The target was the 14 kDa phosphohistidine phosphatase: MAAAEAEALGRVADVEIDGGGVFKYVLLRVRPRRAGAAGKEVVRGHGWAEYHADIYDKAAAELERQGLDCECLGGGRISHQHEEKKIHVYGYSVGFGRANHSVTTEKLKAKYPDYEITWADEGY

The starting binder was a nanobody (VHH) of 115 residues: QLQLVESGGGLVQAGGSMRLSCAASRNIRNYRMGWHRQAPGKQRELVAKILSRNPKYADSVKGRFTISRDNTKNTVYLQMNSLKVEDTAVYYCAAVHDNSDEIYWGQGTQVTVSS

Folding the sequences together gives this model.
Amino acid sequence: MAAAEAEALGRVADVEIDGGGVFKYVLLRVRPRRAGAAGKEVVRGHGWAEYHADIYDKAAAELERQGLDCECLGGGRISHQHEEKKIHVYGYSVGFGRANHSVTTEKLKAKYPDYEITWADEGY
Amino acid sequence: QLQLVESGGGLVQAGGSMRLSCAASRNIRNYRMGWHRQAPGKQRELVAKILSRNPKYADSVKGRFTISRDNTKNTVYLQMNSLKVEDTAVYYCAAVHDNSDEIYWGQGTQVTVSS
């Protein structure tokens, strides 16, 4: 892995989600394109997406321009109640499967340390 | 009413290669496409699936099989290399729309691997 790829990976935000509402999300593994390198998991969630694949496609295209590959680890939904400082992570993607919502929640807690953040496997 | 038609099956010797195709009757852009197989007396099992550019494989075929798709031709492929007698089965194409749990199946194509 070149220093440029390591710098690019470090600049990838761990969490990019809409500021409020209920929307689809995907959990992605982002890696330098070279084999064997460790990567990180990132969360992407947006209300503009009609499909979980729409979110994946946008993220994958952006990451490829930076020399990074991504793999979708599953999806679900996020309820982001900004005014109440609450986030709930639940559901699944029909096409990609259910994400490990506990991993997503740990990422969200790092970005929103003053929020009440919960998750469940149930829901759609 | 998505219709799927498999082709490319047949007889091949162990160690050989074969490519299956699955033609869809309409645009497959937002479908998870997949290949399943059913050997005599066994349950149908997932072999490979792909949504967008994100493929996944059963452990028994990793490194030997490659799923790919050509959305301009509404076609999904399964490239099978290093074939084993255990790969003998009817191979079925499947499609699942990303926002639905409805599954569409093809009629299957026989793959027979002889030693």

The site combined a target helix carrying His52, Ala53, Asp54, Tyr56 and Asp57, a strand carrying Glu71 and Cys72, and loops supplying Tyr51 and Ser93 through Phe96. The binder's CDR1 and CDR3 gathered around target Tyr51 and Gly95, while CDR2 spanned the helix and strand. Numbering is sequential along each chain and follows no antibody scheme. All structures and binding effects were computed, not measured.

The first step applied two swaps, S52K and R53Y, to the starting design and was predicted to diminish binding. Binder Ser52 had hydrogen-bonded to target Asp57 and rested against Tyr56, while binder Arg53 had formed a salt bridge with target Glu64. The variant had no reliable pose, but a long lysine may have fitted poorly where serine sat. The template, meaning the best design so far, stayed unchanged.

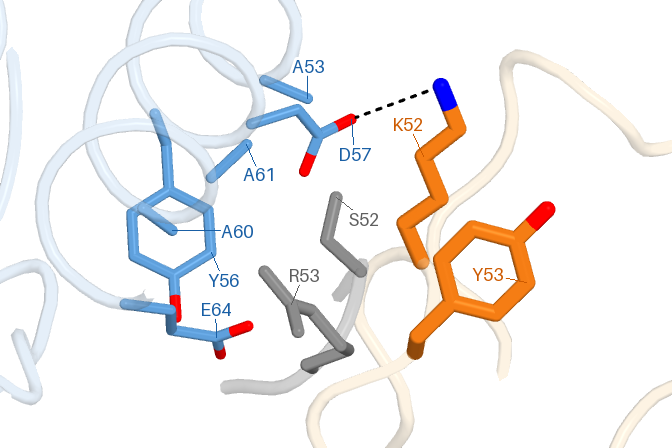
S52K and R53Y are shown with old side chains in gray, new ones in orange, and target residues, including Tyr56, Asp57 and Glu64, in blue. Each close-up shows one of several predicted models, with close polar atoms joined by dashes; a bond that most other predictions lack is treated as absent in the text.

Pairing S52F with D98W was expected to give a weaker binder. Binder Asp98 had hydrogen-bonded to the backbone of target His52, Ala53 and Gly95. Both swaps put bulky rings in place of small hydrogen-bonding groups, a plausible cost, although the new contacts could not be established.

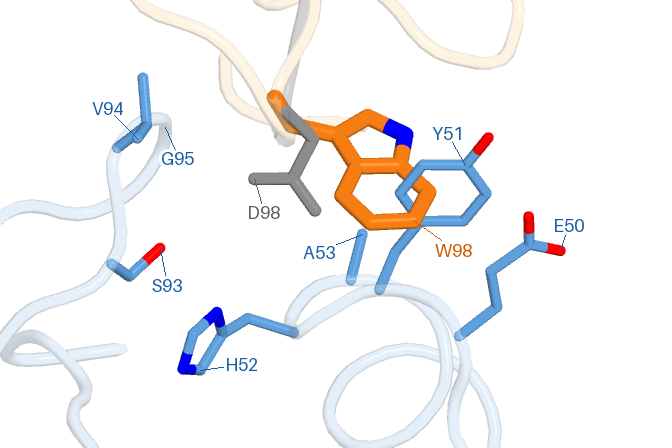
D98W is laid onto the template's pose near target Tyr51, His52, Ala53 and Gly95.

R32F with D101L brought a predicted loss. Binder Arg32 had leaned on target Gly95, and binder Asp101 had only grazed target Val94. Hydrophobic side chains thus replaced charged ones beside this loop, but without a dependable structure the cause remained open.

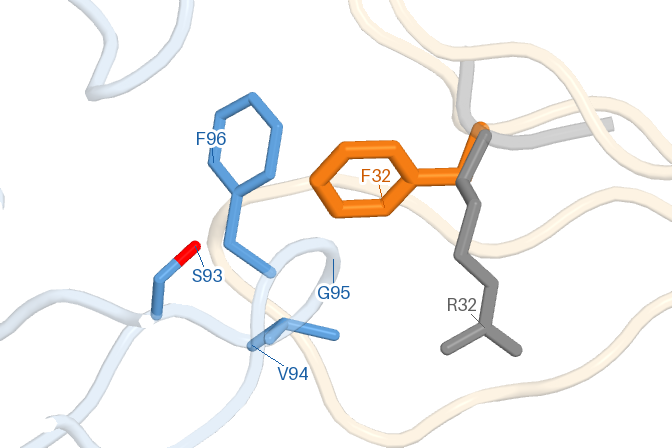
R32F appears beside target Val94, Gly95 and Phe96.

The next step combined R32Y and N54S and was predicted to destabilize the complex. Binder Asn54 had nestled among target Tyr56, Cys72 and Phe96 and hydrogen-bonded to the Cys72 backbone. Serine may have been too short to do the same, though the pose was uncertain and the tyrosine could also have contributed.

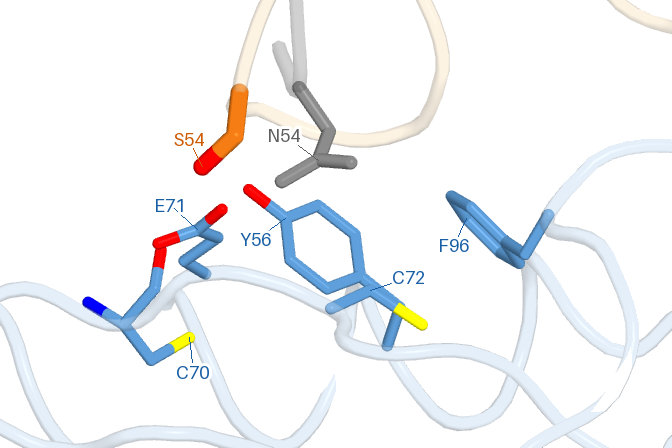
N54S is overlaid on the template's pose among target Tyr56, Cys72 and Phe96.

N54M and K56V together were expected to reduce affinity. Binder Lys56 had formed a salt bridge with target Glu71. No trustworthy pose emerged, but valine cannot pair with a charge and methionine lacks asparagine's amide, so the binder probably gave up polar links to the target strand.

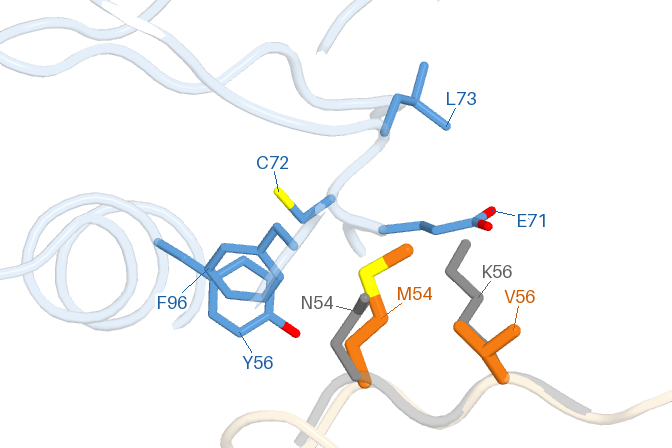
N54M and K56V are laid onto the template's pose near target Tyr56, Glu71 and Cys72.

The single swap D98N was predicted to diminish binding. Asparagine is about the size of aspartate but has no charge, and it trades an acceptor oxygen for a donor group. Although its placement was unresolved, the result suggested that the target backbone around His52 and Ala53 preferred a carboxylate, as the first turn of a helix often does.

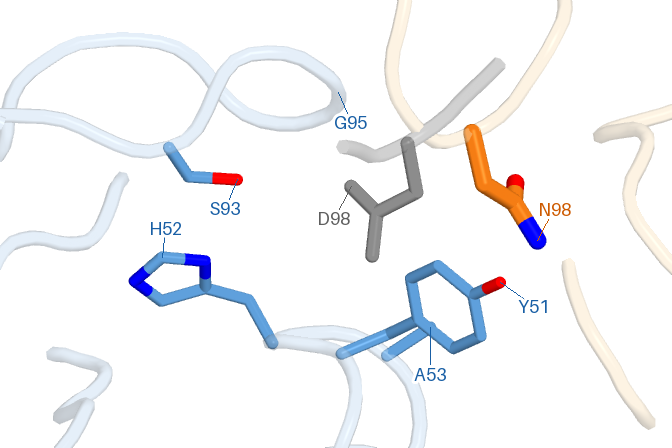
D98N is shown with target Tyr51, His52, Ala53 and Gly95.

Combining V96T with D98E gave a predicted loss. Binder Val96 had made only marginal contact with target Val94, and threonine added a hydroxyl in a similar shape. Glutamate kept the charge of binder Asp98 on a longer arm. The variant could not be placed with confidence, and this step alone did not separate the two effects.

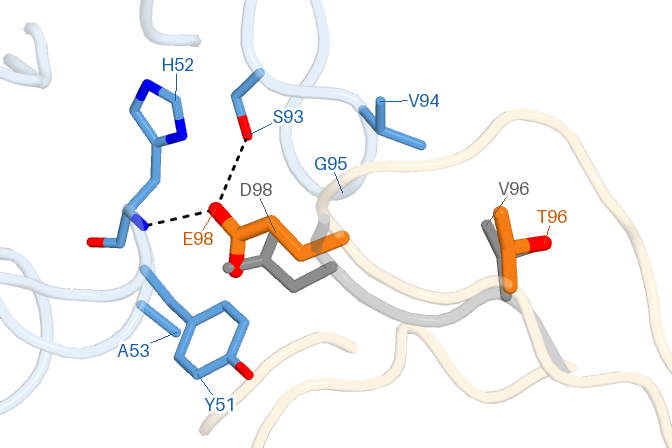
V96T and D98E appear near target His52, Ala53 and Val94.

A variant carrying N30V and R32N was expected to be a weaker binder. Binder Asn30 had lain against target Tyr51, and binder Arg32 against target Gly95. A short, polar asparagine might have served the latter contact poorly, but no firm pose was available to check this.

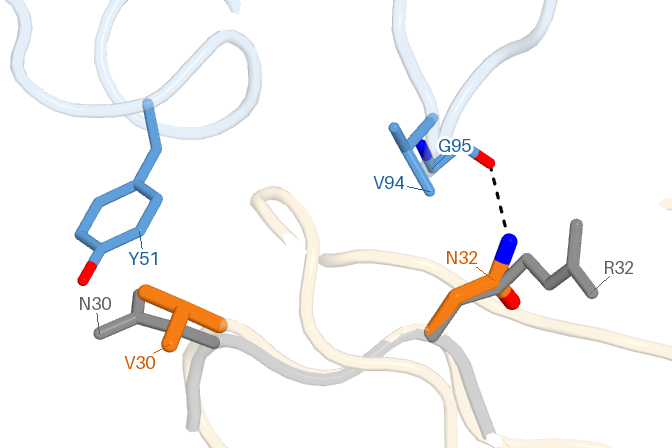
N30V and R32N are drawn with target Tyr51, Val94 and Gly95.

D98I with N99S was predicted to destabilize the complex. Binder Asn99 had touched target Tyr51 and hydrogen-bonded to the Glu50 backbone. The new arrangement was unclear, but isoleucine's side chain cannot accept hydrogen bonds as aspartate's can, which may explain part of the loss.

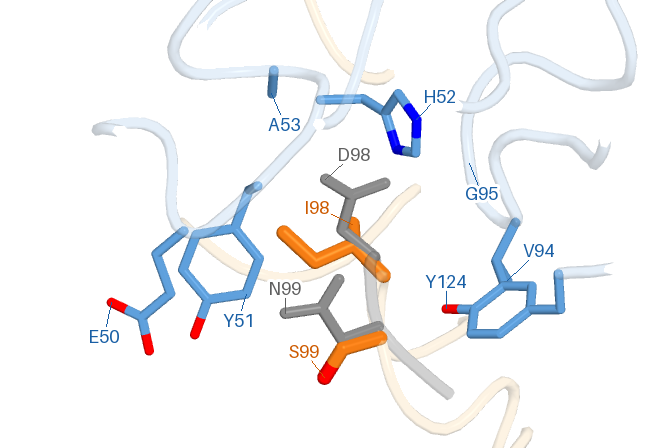
D98I and N99S are overlaid on the template's pose beside target Glu50, Tyr51, His52 and Ala53.

D98E by itself was predicted to boost binding, and this variant became the template. Binder Glu98 still lay against target Tyr51 and hydrogen-bonded to the Ala53 backbone. The bonds to target His52 and Gly95 disappeared, as did the one from binder Asn99 to target Glu50, so the contacts did not explain the gain. The comparison did imply that V96T had been the liability when paired with this swap.

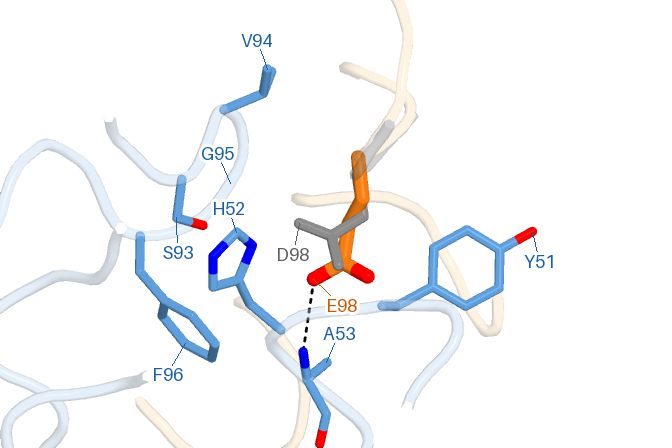
D98E is shown among target Tyr51, His52, Ala53 and Gly95.

On the Glu98 template, R53S was expected to reduce affinity sharply. Serine could not keep the salt bridge between binder Arg53 and target Glu64, and the variant had no convincing pose. This template may have depended on that charge pair.

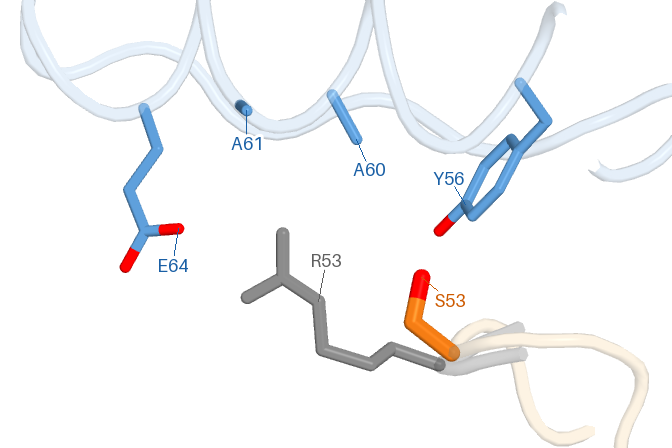
R53S is laid onto the template's pose near target Tyr56 and Glu64.

N54S with H97E produced a large predicted loss. These swaps shortened the binder side chain that had reached target Cys72 and replaced binder His97, which had rested on target Tyr51, with an acid. The binding geometry was unresolved. Both variants containing N54S had now fared poorly, though neither isolated it.

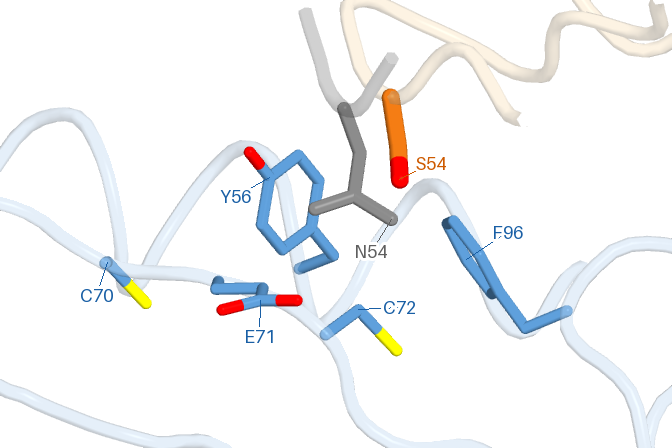
N54S appears with target Tyr56, Cys72 and Phe96.

R32V alone was predicted to diminish binding. Valine is short and branches close to the backbone, so it may have failed to reach target Gly95 as binder Arg32 had. There was no reliable structure to confirm that reading.

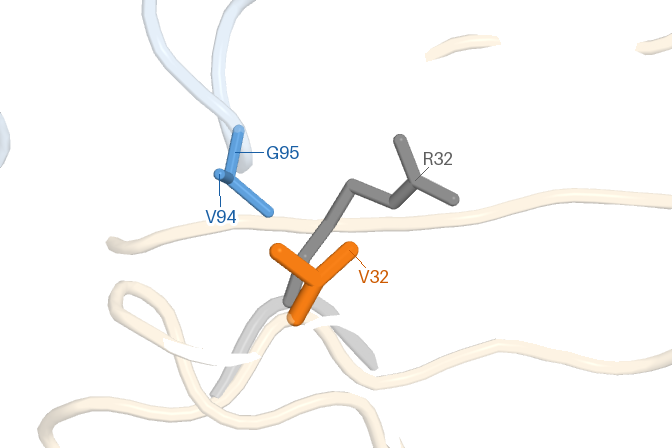
R32V is drawn beside target Val94 and Gly95.

N30Y together with R32L was expected to enhance affinity, and both swaps joined Glu98 in the template. Where binder Asn30 had met only target Tyr51, Tyr30 also lay against Ala53 and Asp54 and hydrogen-bonded to Asp54. Tyrosine suited this spot by offering a broad ring with a polar tip. Binder Leu32, longer than valine, kept the contact with target Gly95. The added contacts pointed toward the tyrosine, but neither swap was tested alone.

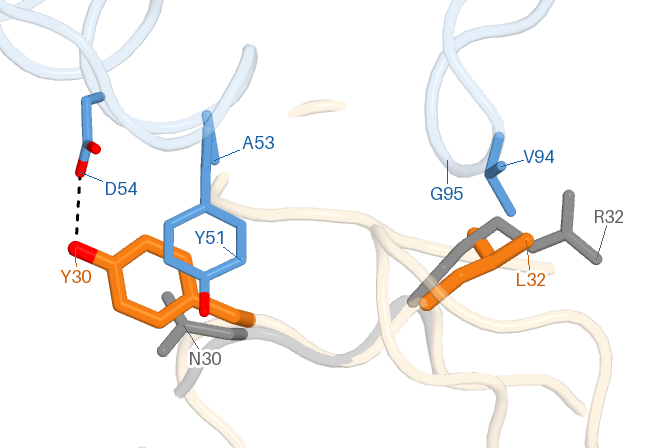
N30Y and R32L are shown with target Tyr51, Ala53, Asp54 and Gly95.

Introducing E98R and N99R was predicted to destabilize the complex severely. In the updated template, binder Glu98 and Asn99 both touched target Tyr51, and Glu98 hydrogen-bonded to the backbone of target His52. The variant's pose was uncertain, but bulky positive side chains were probably a poor match for a helix end that had accommodated a carboxylate.

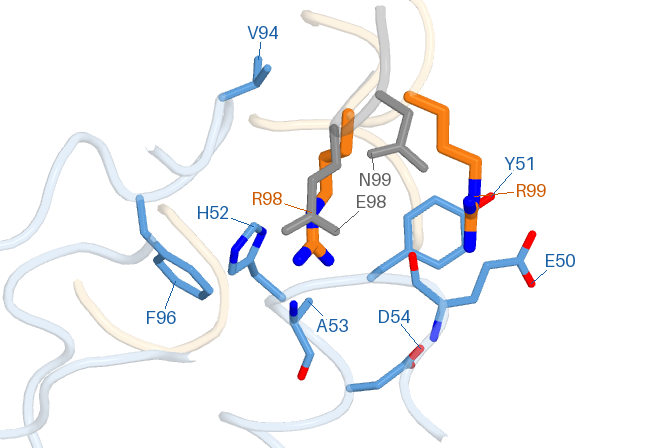
E98R and N99R are overlaid on the template's pose near target Tyr51, His52 and Ala53.

R53S combined with V96T gave a predicted gain, and both swaps were kept. Binder Ser53 gave up the salt bridge to target Glu64 and instead hydrogen-bonded to target Tyr56 through its side chain and backbone. Binder Thr96, like valine before it, only brushed target Val94. Each swap had been unfavorable in an earlier setting. Perhaps binder Tyr30 and Leu32 made the salt bridge dispensable, or the two new swaps depended on each other; the contacts did not settle this.

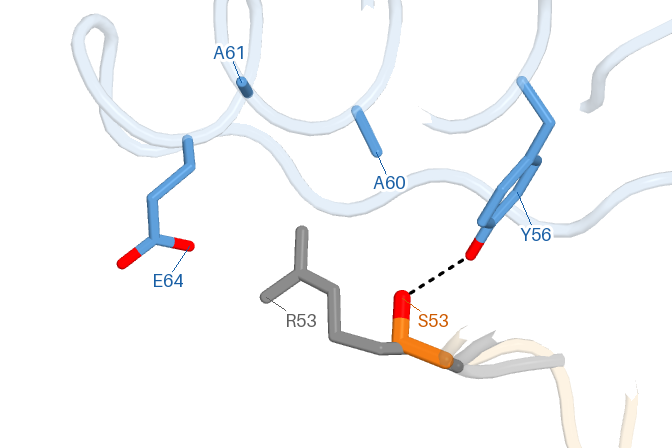
R53S is shown with target Tyr56, Ala60, Ala61 and Glu64.

That variant was the best overall. It carried N30Y, R32L, R53S, V96T and D98E, and was expected to be a far stronger binder than the starting design.

Its sequence was: QLQLVESGGGLVQAGGSMRLSCAASRNIRYYLMGWHRQAPGKQRELVAKILSSNPKYADSVKGRFTISRDNTKNTVYLQMNSLKVEDTAVYYCAATHENSDEIYWGQGTQVTVSS

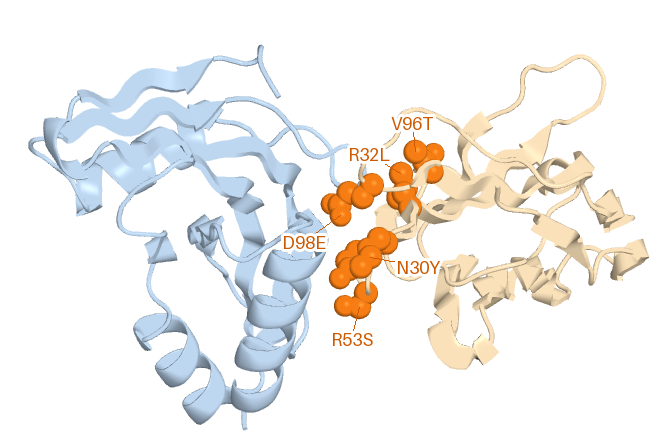
The whole final complex is shown with the target in pale blue, the binder in pale orange, and side chains that differ from the start as orange spheres.

The predictions favored a binder that engaged this target with all three CDRs. In CDR1, they favored tyrosine at position 30, covering target Tyr51 and Ala53 and bonding to Asp54, together with leucine at 32 against target Gly95. In CDR3, they favored an acid at 98, preferably glutamate, facing the backbone of target His52 and Ala53, with binder His97 and Asn99 against target Tyr51. In CDR2, binder Leu51, which was never varied, supplied hydrophobic contact with target Ala53, Gly95 and Phe96. The rest of that loop's interface was polar: binder Ser52 met target Asp57, Ser53 met target Tyr56, Asn54 met the backbone of target Cys72, and Lys56 paired with target Glu71.

The predictions disfavored removing the negative charge at binder position 98 or placing valine at 32. Variants with bulky residues at 52, aromatic rings at 32, or replacements for Asn54, Lys56 or His97 also fared poorly, although those swaps came only in pairs. Serine at 53 and threonine at 96 were favored only together, in a binder that already carried Tyr30, Leu32 and Glu98.